An aspartate sits at the edge of a hydrophobic patch on our target, the DUF4178 domain-containing protein from Salacisavirus pssm2. We began with a 72-residue minibinder that laid its third helix across both. The structures and binding changes you will hear about were all predicted by a model, and none was measured.

Here is the target: MGTRSRIGLQLEGQIISVYHHWDGYPEWLGVTLNKKFNTREKVEELIDGGDMSSCDSEYGWDYNYINGDEVKREVSAPTYYSERGEDCPPKISESITEYLDQTERTDGEYAYLFDNGEWTCYEIGQYKHGGVKGKILDIPAEFPARMAF

And here is the starting binder: DEEERAYELMRALLRRDRAMLQWLQRQGEEIVKFFLKRMMRRKFGVRPSPEVDEYVEELAEFVEELFEEMEQ

Computed backbone of the complex, before any changes:
């Protein structure tokens, strides 16, 4: 069972988003989004593919990655469910509240939203934080060393 | 030109599909453009590009025109 999430883009008053199944926590997916999917065009292309099983930062890893700790990691491109011939199109929500509810309905623990050139990470797991859905979490600047191996 | 052919096919599809037109009308402009671009790629195999973005702008305007005609 993976750490489930949604990845969303703010388009005026609406949010367009896709399901993301594996490793959706901020230390992996959040860092990947910040490093590789950090412009409106890149985010649109990411979401255009529809629901995905994983999202790796294949195109952005290089050997000068972290403070002299050069980490080479074999990565792959986003893996979309539609690659098996079935379209899993993005979904639309009319507010941040609806987006968070949508994330919760698919057992997502995190919802990511790209707006004004920045990613924000919302935590859905209200039990861990006094029942407050949508607490904003920090996205780390770098991958943890243990994950880089 | 594959892009121009896809554009023409998109116009024909929009004229004939009332449910799609009504759905698109209920969305904000950016959502409309997003899905028009996606449909060009998925239905007609045309990848995103500046040329396609221009056709998508024209298609978005066309959606508005068609909806206005429906209201008359």
């Amino acid at each position: 069972m993976g750490t489930r999430s949604r990845i969303g883009l703010q388009l005026e008053g609406q949010i367009i988003s896709v399901y993301h199944h594996w490793d959706g926590y901020p230390e992996w997916l959040g860092v990947t989004l910040n490093k590789k999917f950090n412009t409106r065009e890149k985010v649109e292309e990411l979401i255009d593919g529809g629901d995905m099983s994983s999202c790796d930062s294949e195109y952005g890893w290089d050997y000068n990655y972290i403070n002299g700790d050069e980490v080479k990691r074999e990565v792959s491109a986003p893996t979309y469910y539609s690659e098996r011939g079935e379209d899993c199109p993005p979904k639309i929500s009319e507010s941040i509240t609806e987006y968070l509810d949508q994330t919760e309905r698919t057992d997502g623990e995190y919802a990511y939203l790209f707006d004004n050139g920045e990613w924000t990470c919302y935590e859905i797991g209200q039990y861990k934080h006094g029942g407050v859905k949508g607490k904003i979490l920090d996205i780390p600047a770098e991958f943890p060393a243990r994950m880089a191996f | 030109d594959e892009e121009e052919r896809a554009y023409e096919l998109m116009r024909a599809l929009l004229r004939r599909d009332r449910a799609m037109l009504q759905w698109l009308q209920r969305q904000g402009e950016e959502i409309v453009k997003f899905f028009l671009k996606r449909m060009m790629r998925r239905k007609f195999g045309v990848r995103p590009s500046p040329e396609v973005d221009e056709y998508v702008e024209e298609l978005a305007e066309f959606v508005e025109e068609l909806f206005e005609e429906m209201e008359q």

Our aspartate is the target's Asp48. Throughout, substitutions were made in the binder, and the partners they touched belong to the target.

The first variant was F34Y/R38H. Phe34 had nestled among the target's Ile16, Glu44, Ile47, Asp48 and Pro90. Arg38 had hydrogen-bonded to the Asp48 backbone, rested on Pro89 and Pro90, and paired with Asp87. Predicted recognition of the target was far poorer. The model found no reliable placement, so I cannot apportion the blame.

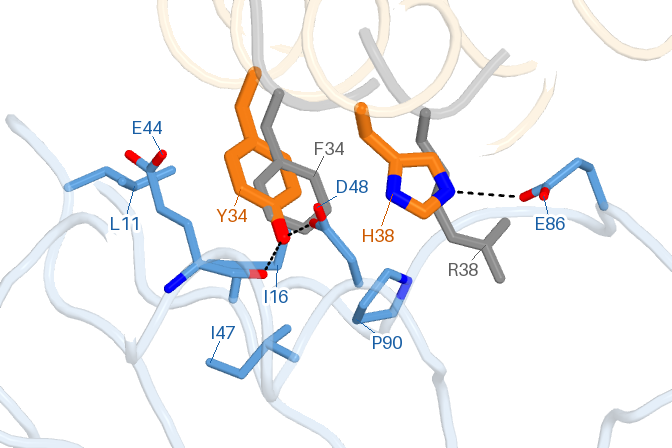
F34Y/R38H is shown with old side chains gray, new ones orange, and target residues, including Ile16, Asp48 and Pro90, blue. In every panel, a dashed line is a polar contact in that particular model; the description keeps to bonds found in a majority of the models.

Consider F34R/F35Y, which changed Phe34 and its neighbor Phe35, a ring lying against target Ile16 and Ile92. Computed affinity fell far below the start, and the binder's position became uncertain. Burying a charge in that patch may have been costly.

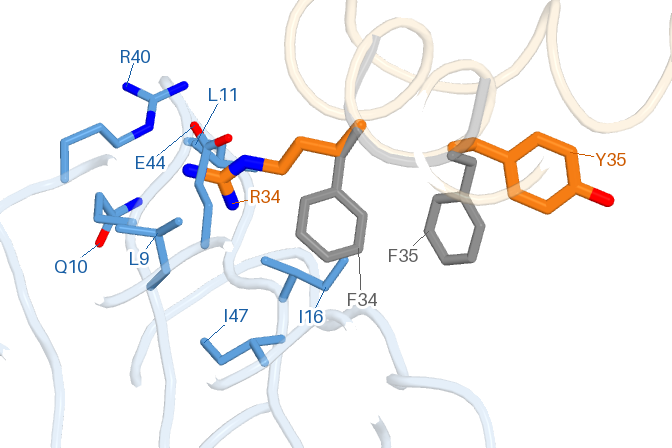
F34R/F35Y is laid onto the earlier pose, beside target Leu11, Ile16, Glu44 and Ile47.

F35L/R38K replaced that same Phe35 ring and the arginine reaching target Asp48 and Asp87. It seemed strongly unfavorable to modelled binding. No trustworthy contacts remained to explain why.

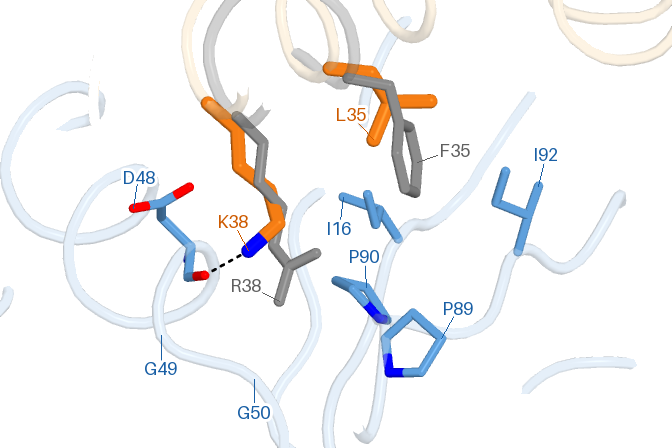
F35L/R38K appears with target Ile16, Asp48, Pro90 and Ile92.

Next came G28A/F34R/R42Y. Besides Phe34, it altered Gly28, whose backbone hydrogen-bonded to target Gln14, and Arg42, which paired with Asp87. The prediction was much looser binding. No dependable pose emerged, and although arginine at 34 was again a suspect, it was never tested alone.

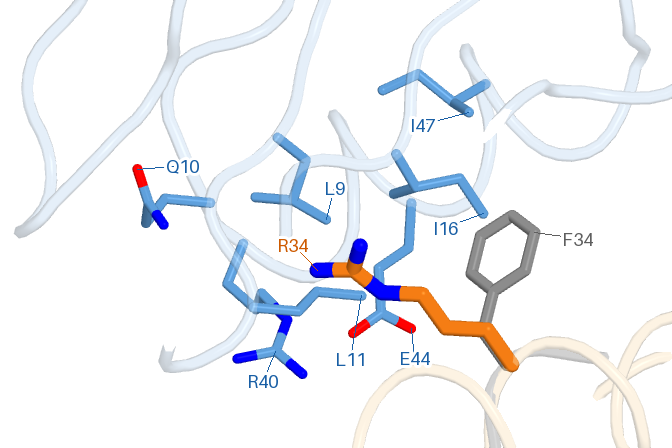
F34R is overlaid on the earlier pose, near target Leu11, Ile16 and Ile47.

In Y7A/R41K, Tyr7 had no lasting target contact, while Arg41 formed a salt bridge with Asp48. This variant was predicted to strengthen binding, and both substitutions were carried forward. Lys41 kept the bridge and Ala7 stayed off the interface, so the contacts did not explain the gain.

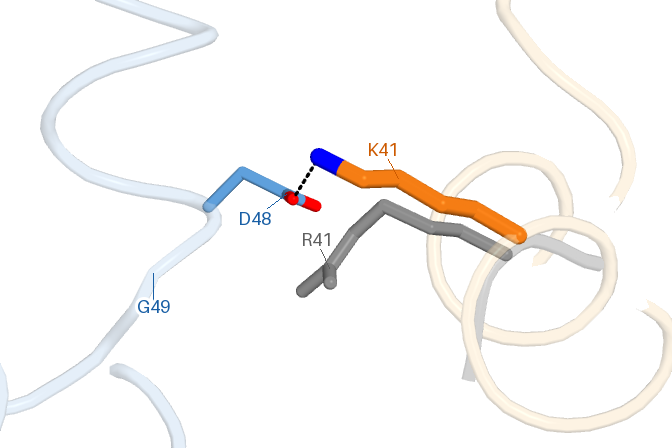
R41K is shown beside target Asp48 and Gly49.

I31V/V52L changed Ile31, which touched target Leu11, Gln14, Ile16 and Ile92, and Val52, which had no regular partner. Predicted recognition was better, and this became the best design so far. Val31 kept all but Ile16, Leu52 found no partner, and binder Lys37 lost its salt bridge to Glu44. Those changes offered no clear reason for the improvement.

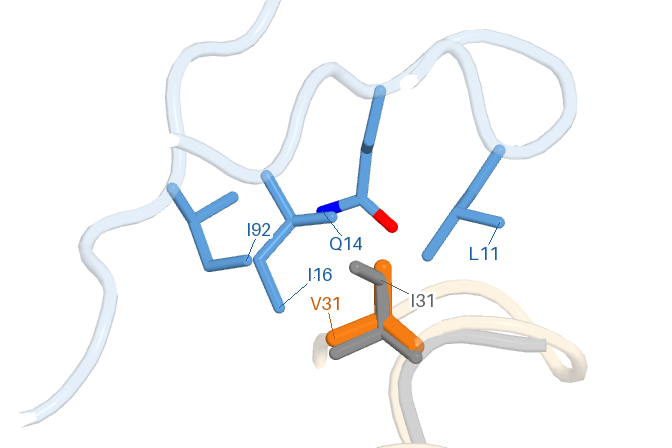
I31V sits among target Leu11, Gln14, Ile16 and Ile92.

Now take G28E/E29R/R38Q. Gly28 had bonded to target Gln14, Glu29 sat near the like-charged Glu12, and Arg38 spanned Asp48 and Asp87. Relative to the best design so far, computed affinity was lowered. Glu28 added contacts but brought its own negative charge near Glu12, to which Arg29 made a backbone hydrogen bond. Gln38 held Asp48 but gave up Asp87 and both prolines, losses that perhaps outweighed the additions.

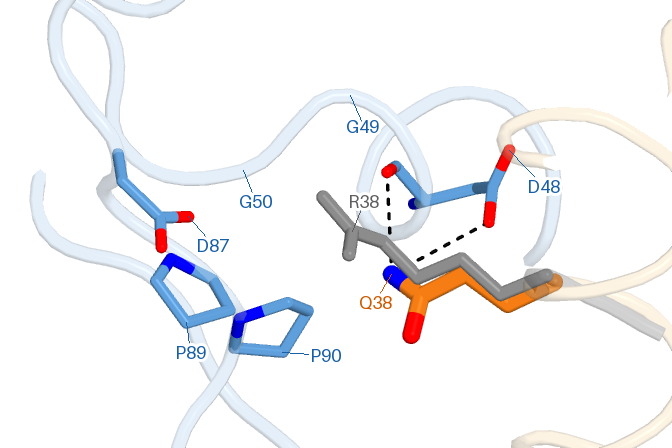
R38Q is drawn with target Asp48, Asp87, Pro89 and Pro90.

W23F/E29T/M40I replaced a tryptophan leaning on target Ile92, that same glutamate near Glu12, and a methionine outside the interface. It appeared favorable to modelled binding, and all three substitutions stayed. Phe23 still met Ile92, now joined by binder Gln27, and Val31 regained Ile16 as Phe35 lost it. Thr29 only grazed Glu12. Reduced repulsion may have helped, though no variant isolated it.

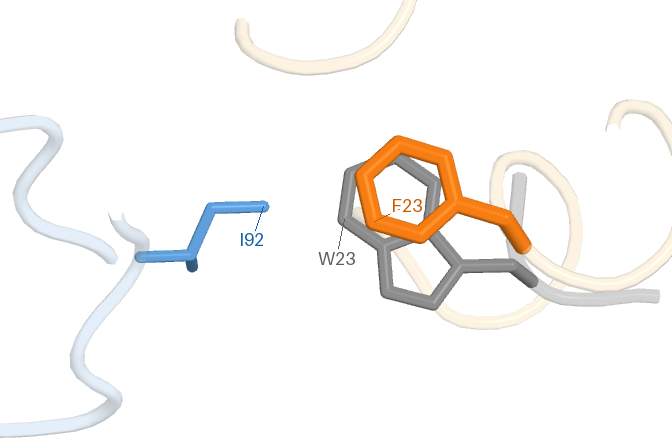
W23F is shown against target Ile92.

P48T changed a binder loop proline that rested against target Glu45. The prediction was tighter binding, and the threonine was kept. It preserved the packing and added a hydrogen bond to Glu45, probably the source of the gain, since proline has no donor to offer a carboxylate.

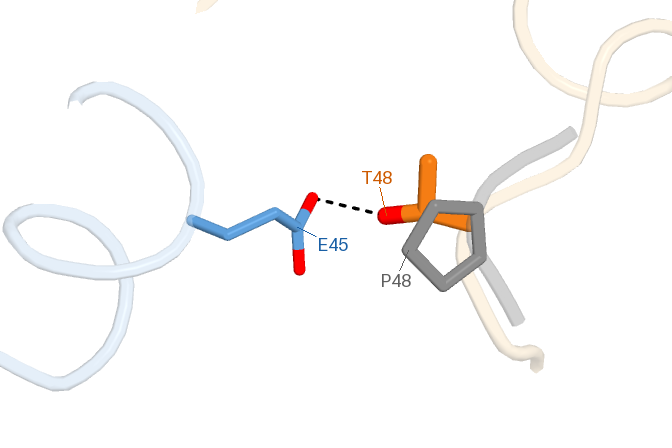
P48T appears next to target Glu45.

Then came F35L/R42H. At this point Phe35 lay on target Ile92, and Arg42 engaged Ser82 and Asp87. The pair was predicted to weaken binding. Leu35 only brushed Ile16 and Ile92, His42 hydrogen-bonded to Asp48 instead, and binder Arg38 also lost Asp87. Thinner packing and the missing salt bridges plausibly both mattered.

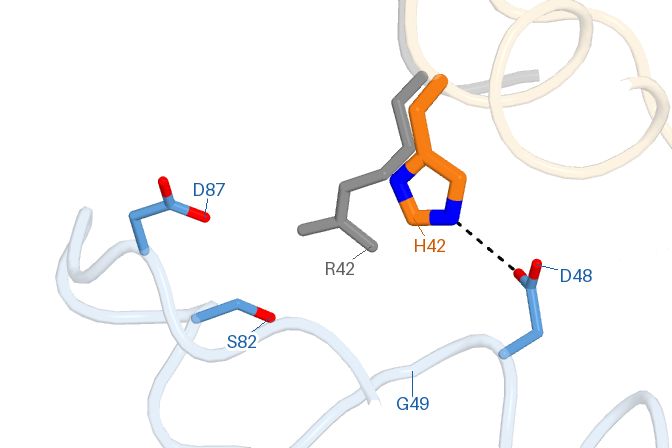
R42H is shown with target Asp48, Ser82 and Asp87.

E2A removed a first-helix glutamate with no persistent target contact. Predicted recognition was essentially intact, and the substitution was not adopted. Ala2 made no steady contact either, as one might expect away from the interface.

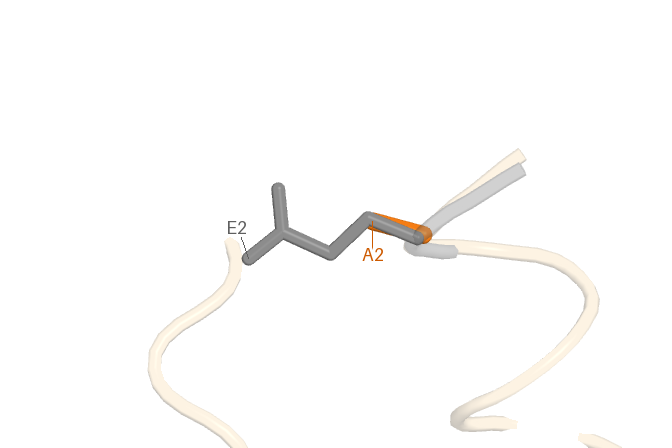
E2A is shown with no target residue close enough to draw.

Consider K37R/K41P. In the best design so far, Lys37 again paired with target Glu44, and Lys41 with both Glu45 and Asp48. Computed affinity dropped. Arg37 kept its bridge, but Pro41 lost both, while binder Arg42 lost its bridge to Asp87 and Thr48 let go of Glu45. Proline removed a charge and may also have distorted the helix.

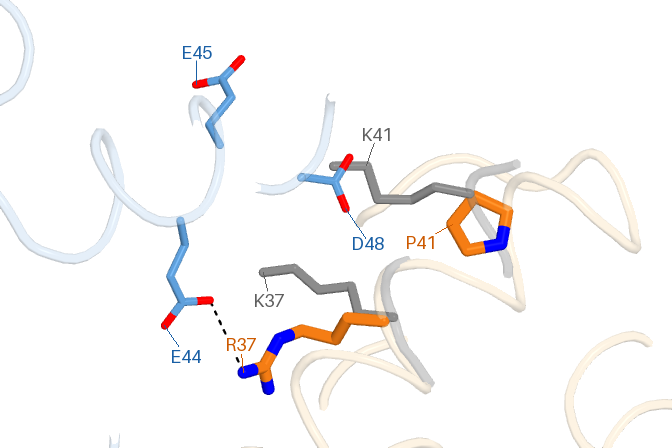
K37R/K41P faces target Glu44, Glu45 and Asp48.

E30M/F34Y altered the Phe34 ring in the hydrophobic patch, along with Glu30, which touched target Leu11 and Glu12 and paired with Arg40. It seemed highly unfavorable to modelled binding. Met30 kept the packing without the salt bridge, and Tyr34 hydrogen-bonded to Asp48 but left Ile47. Either the lost charge pair or a poorly accommodated hydroxyl could have been responsible.

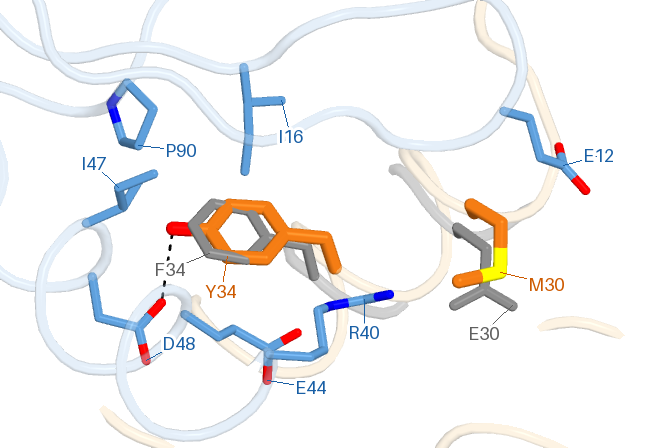
E30M/F34Y is drawn with target Glu12, Arg40, Ile47 and Asp48.

F35L/R38K then returned on the updated binder, where Phe35 touched target Ile92 and Arg38 reached Asp48, Asp87, Pro89 and Pro90. Binding was expected to be far looser. Lys38 held Asp48 and Pro90 but missed Asp87 and Pro89. Leu35 scarcely reached the target, and binder Phe23, Gln27 and Val31 all lost packing. Apparently, conserving charge and hydrophobicity was not enough without the right shapes.

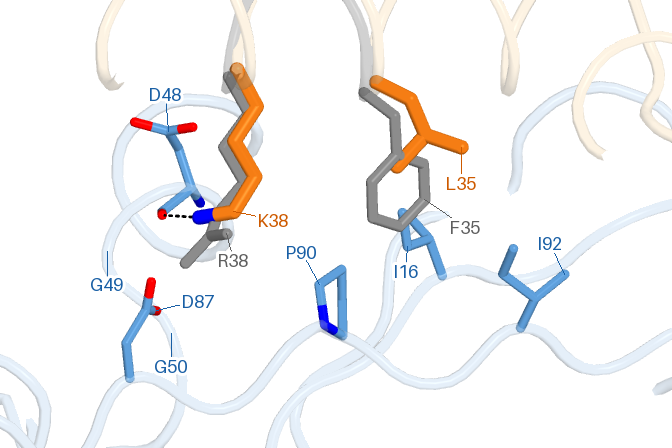
F35L/R38K is seen near target Ile16, Asp48, Asp87 and Ile92.

R38K/R42E replaced both arginines that paired with target Asp87. It was predicted to weaken binding greatly. Lys38 retained Asp48 and Pro90, Glu42 had no stable partner, and binder Val31 slipped off Ile92. Leaving Asp87 unpaired, with a new negative charge nearby, was the likely cost.

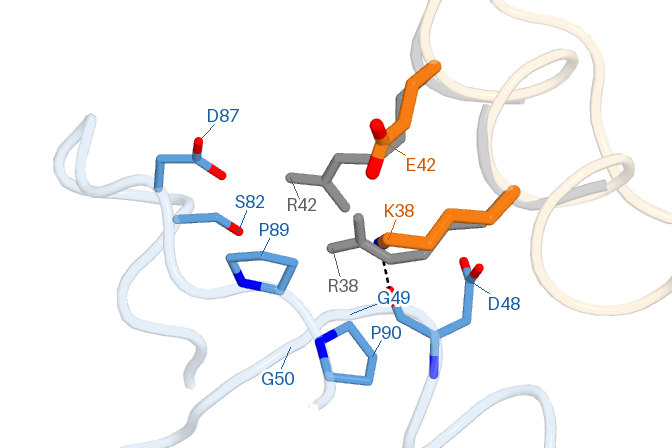
R38K/R42E appears with target Asp48, Ser82, Asp87 and Pro90.

In V31A/R42E, the valine had touched target Leu11, Gln14, Ile16 and Ile92, and the arginine Ser82 and Asp87. Predicted recognition was much poorer. The binder could not be placed with confidence, so lost packing and charge repulsion are only guesses.

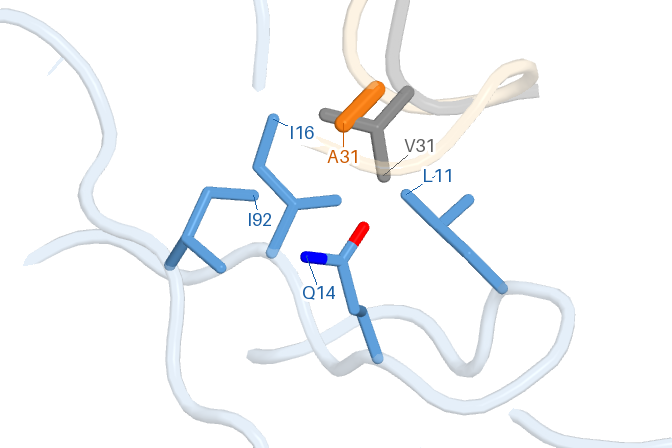
V31A is shown amid target Leu11, Gln14, Ile16 and Ile92.

Now consider R26K/F34V. Arg26 only skimmed target Gln14, whereas Phe34 filled the space from Ile16 and Ile47 to Pro90. Computed affinity was sharply lowered. Lys26 skimmed Gln14 as before, but Val34 reached only Ile16 and Glu44, making the missing ring the likelier cause.

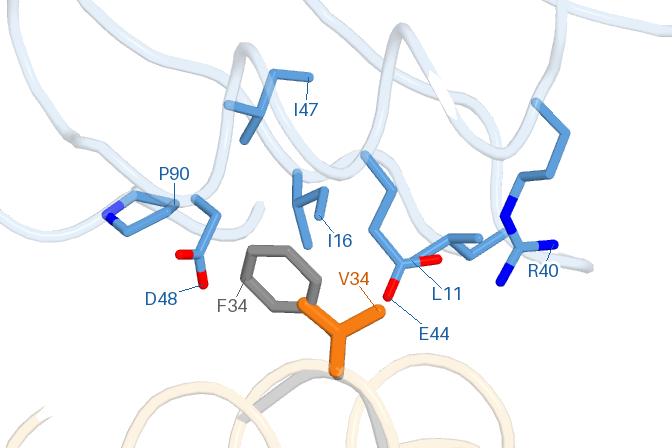
F34V is drawn with target Ile16, Glu44, Ile47, Asp48 and Pro90.

The best design overall was therefore Y7A/W23F/E29T/I31V/M40I/R41K/P48T/V52L, with a confidently modelled interface and far better predicted binding than the start.

Here is its sequence: DEEERAAELMRALLRRDRAMLQFLQRQGTEVVKFFLKRMIKRKFGVRTSPELDEYVEELAEFVEELFEEMEQ

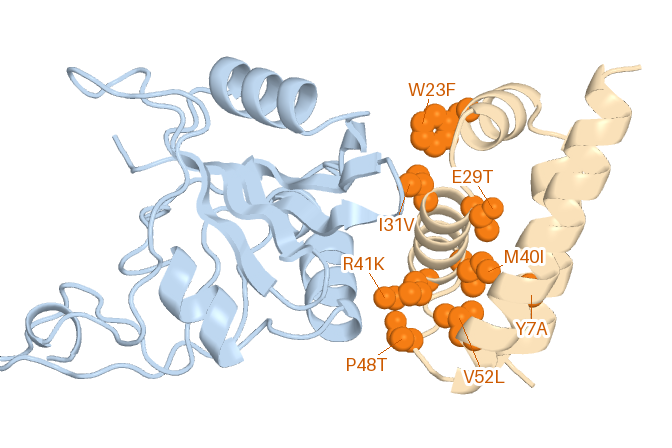
The whole final complex shows the target in pale blue and the binder in pale orange, with side chains that differ from the start as orange spheres.

So what does this target want? Bearing in mind that most substitutions traveled together, the predictions favored a hydrophobic center on the binder: phenylalanines at 23, 34 and 35 and valine at 31, covering target Leu11, Ile16, Ile47, Pro90 and Ile92. Beside it, they favored arginines at 38 and 42 for Asp87, with Arg38 also holding the Asp48 backbone, and lysines at 37 and 41 for Glu44, Glu45 and Asp48. At the edges, binder Glu30 paired with target Arg40, Gln27 and Gly28 bonded to Gln14, and position 29 was neutral beside Glu12. Threonine at 48, bonding to Glu45, gave the only gain traced to a single substitution.

The predictions disfavored every variant that replaced binder Phe34, Phe35, Arg38 or Arg42, even with close chemical relatives. They also argued for caution with alanine at 31, proline in the contact helix, and giving up the salt bridge at 30.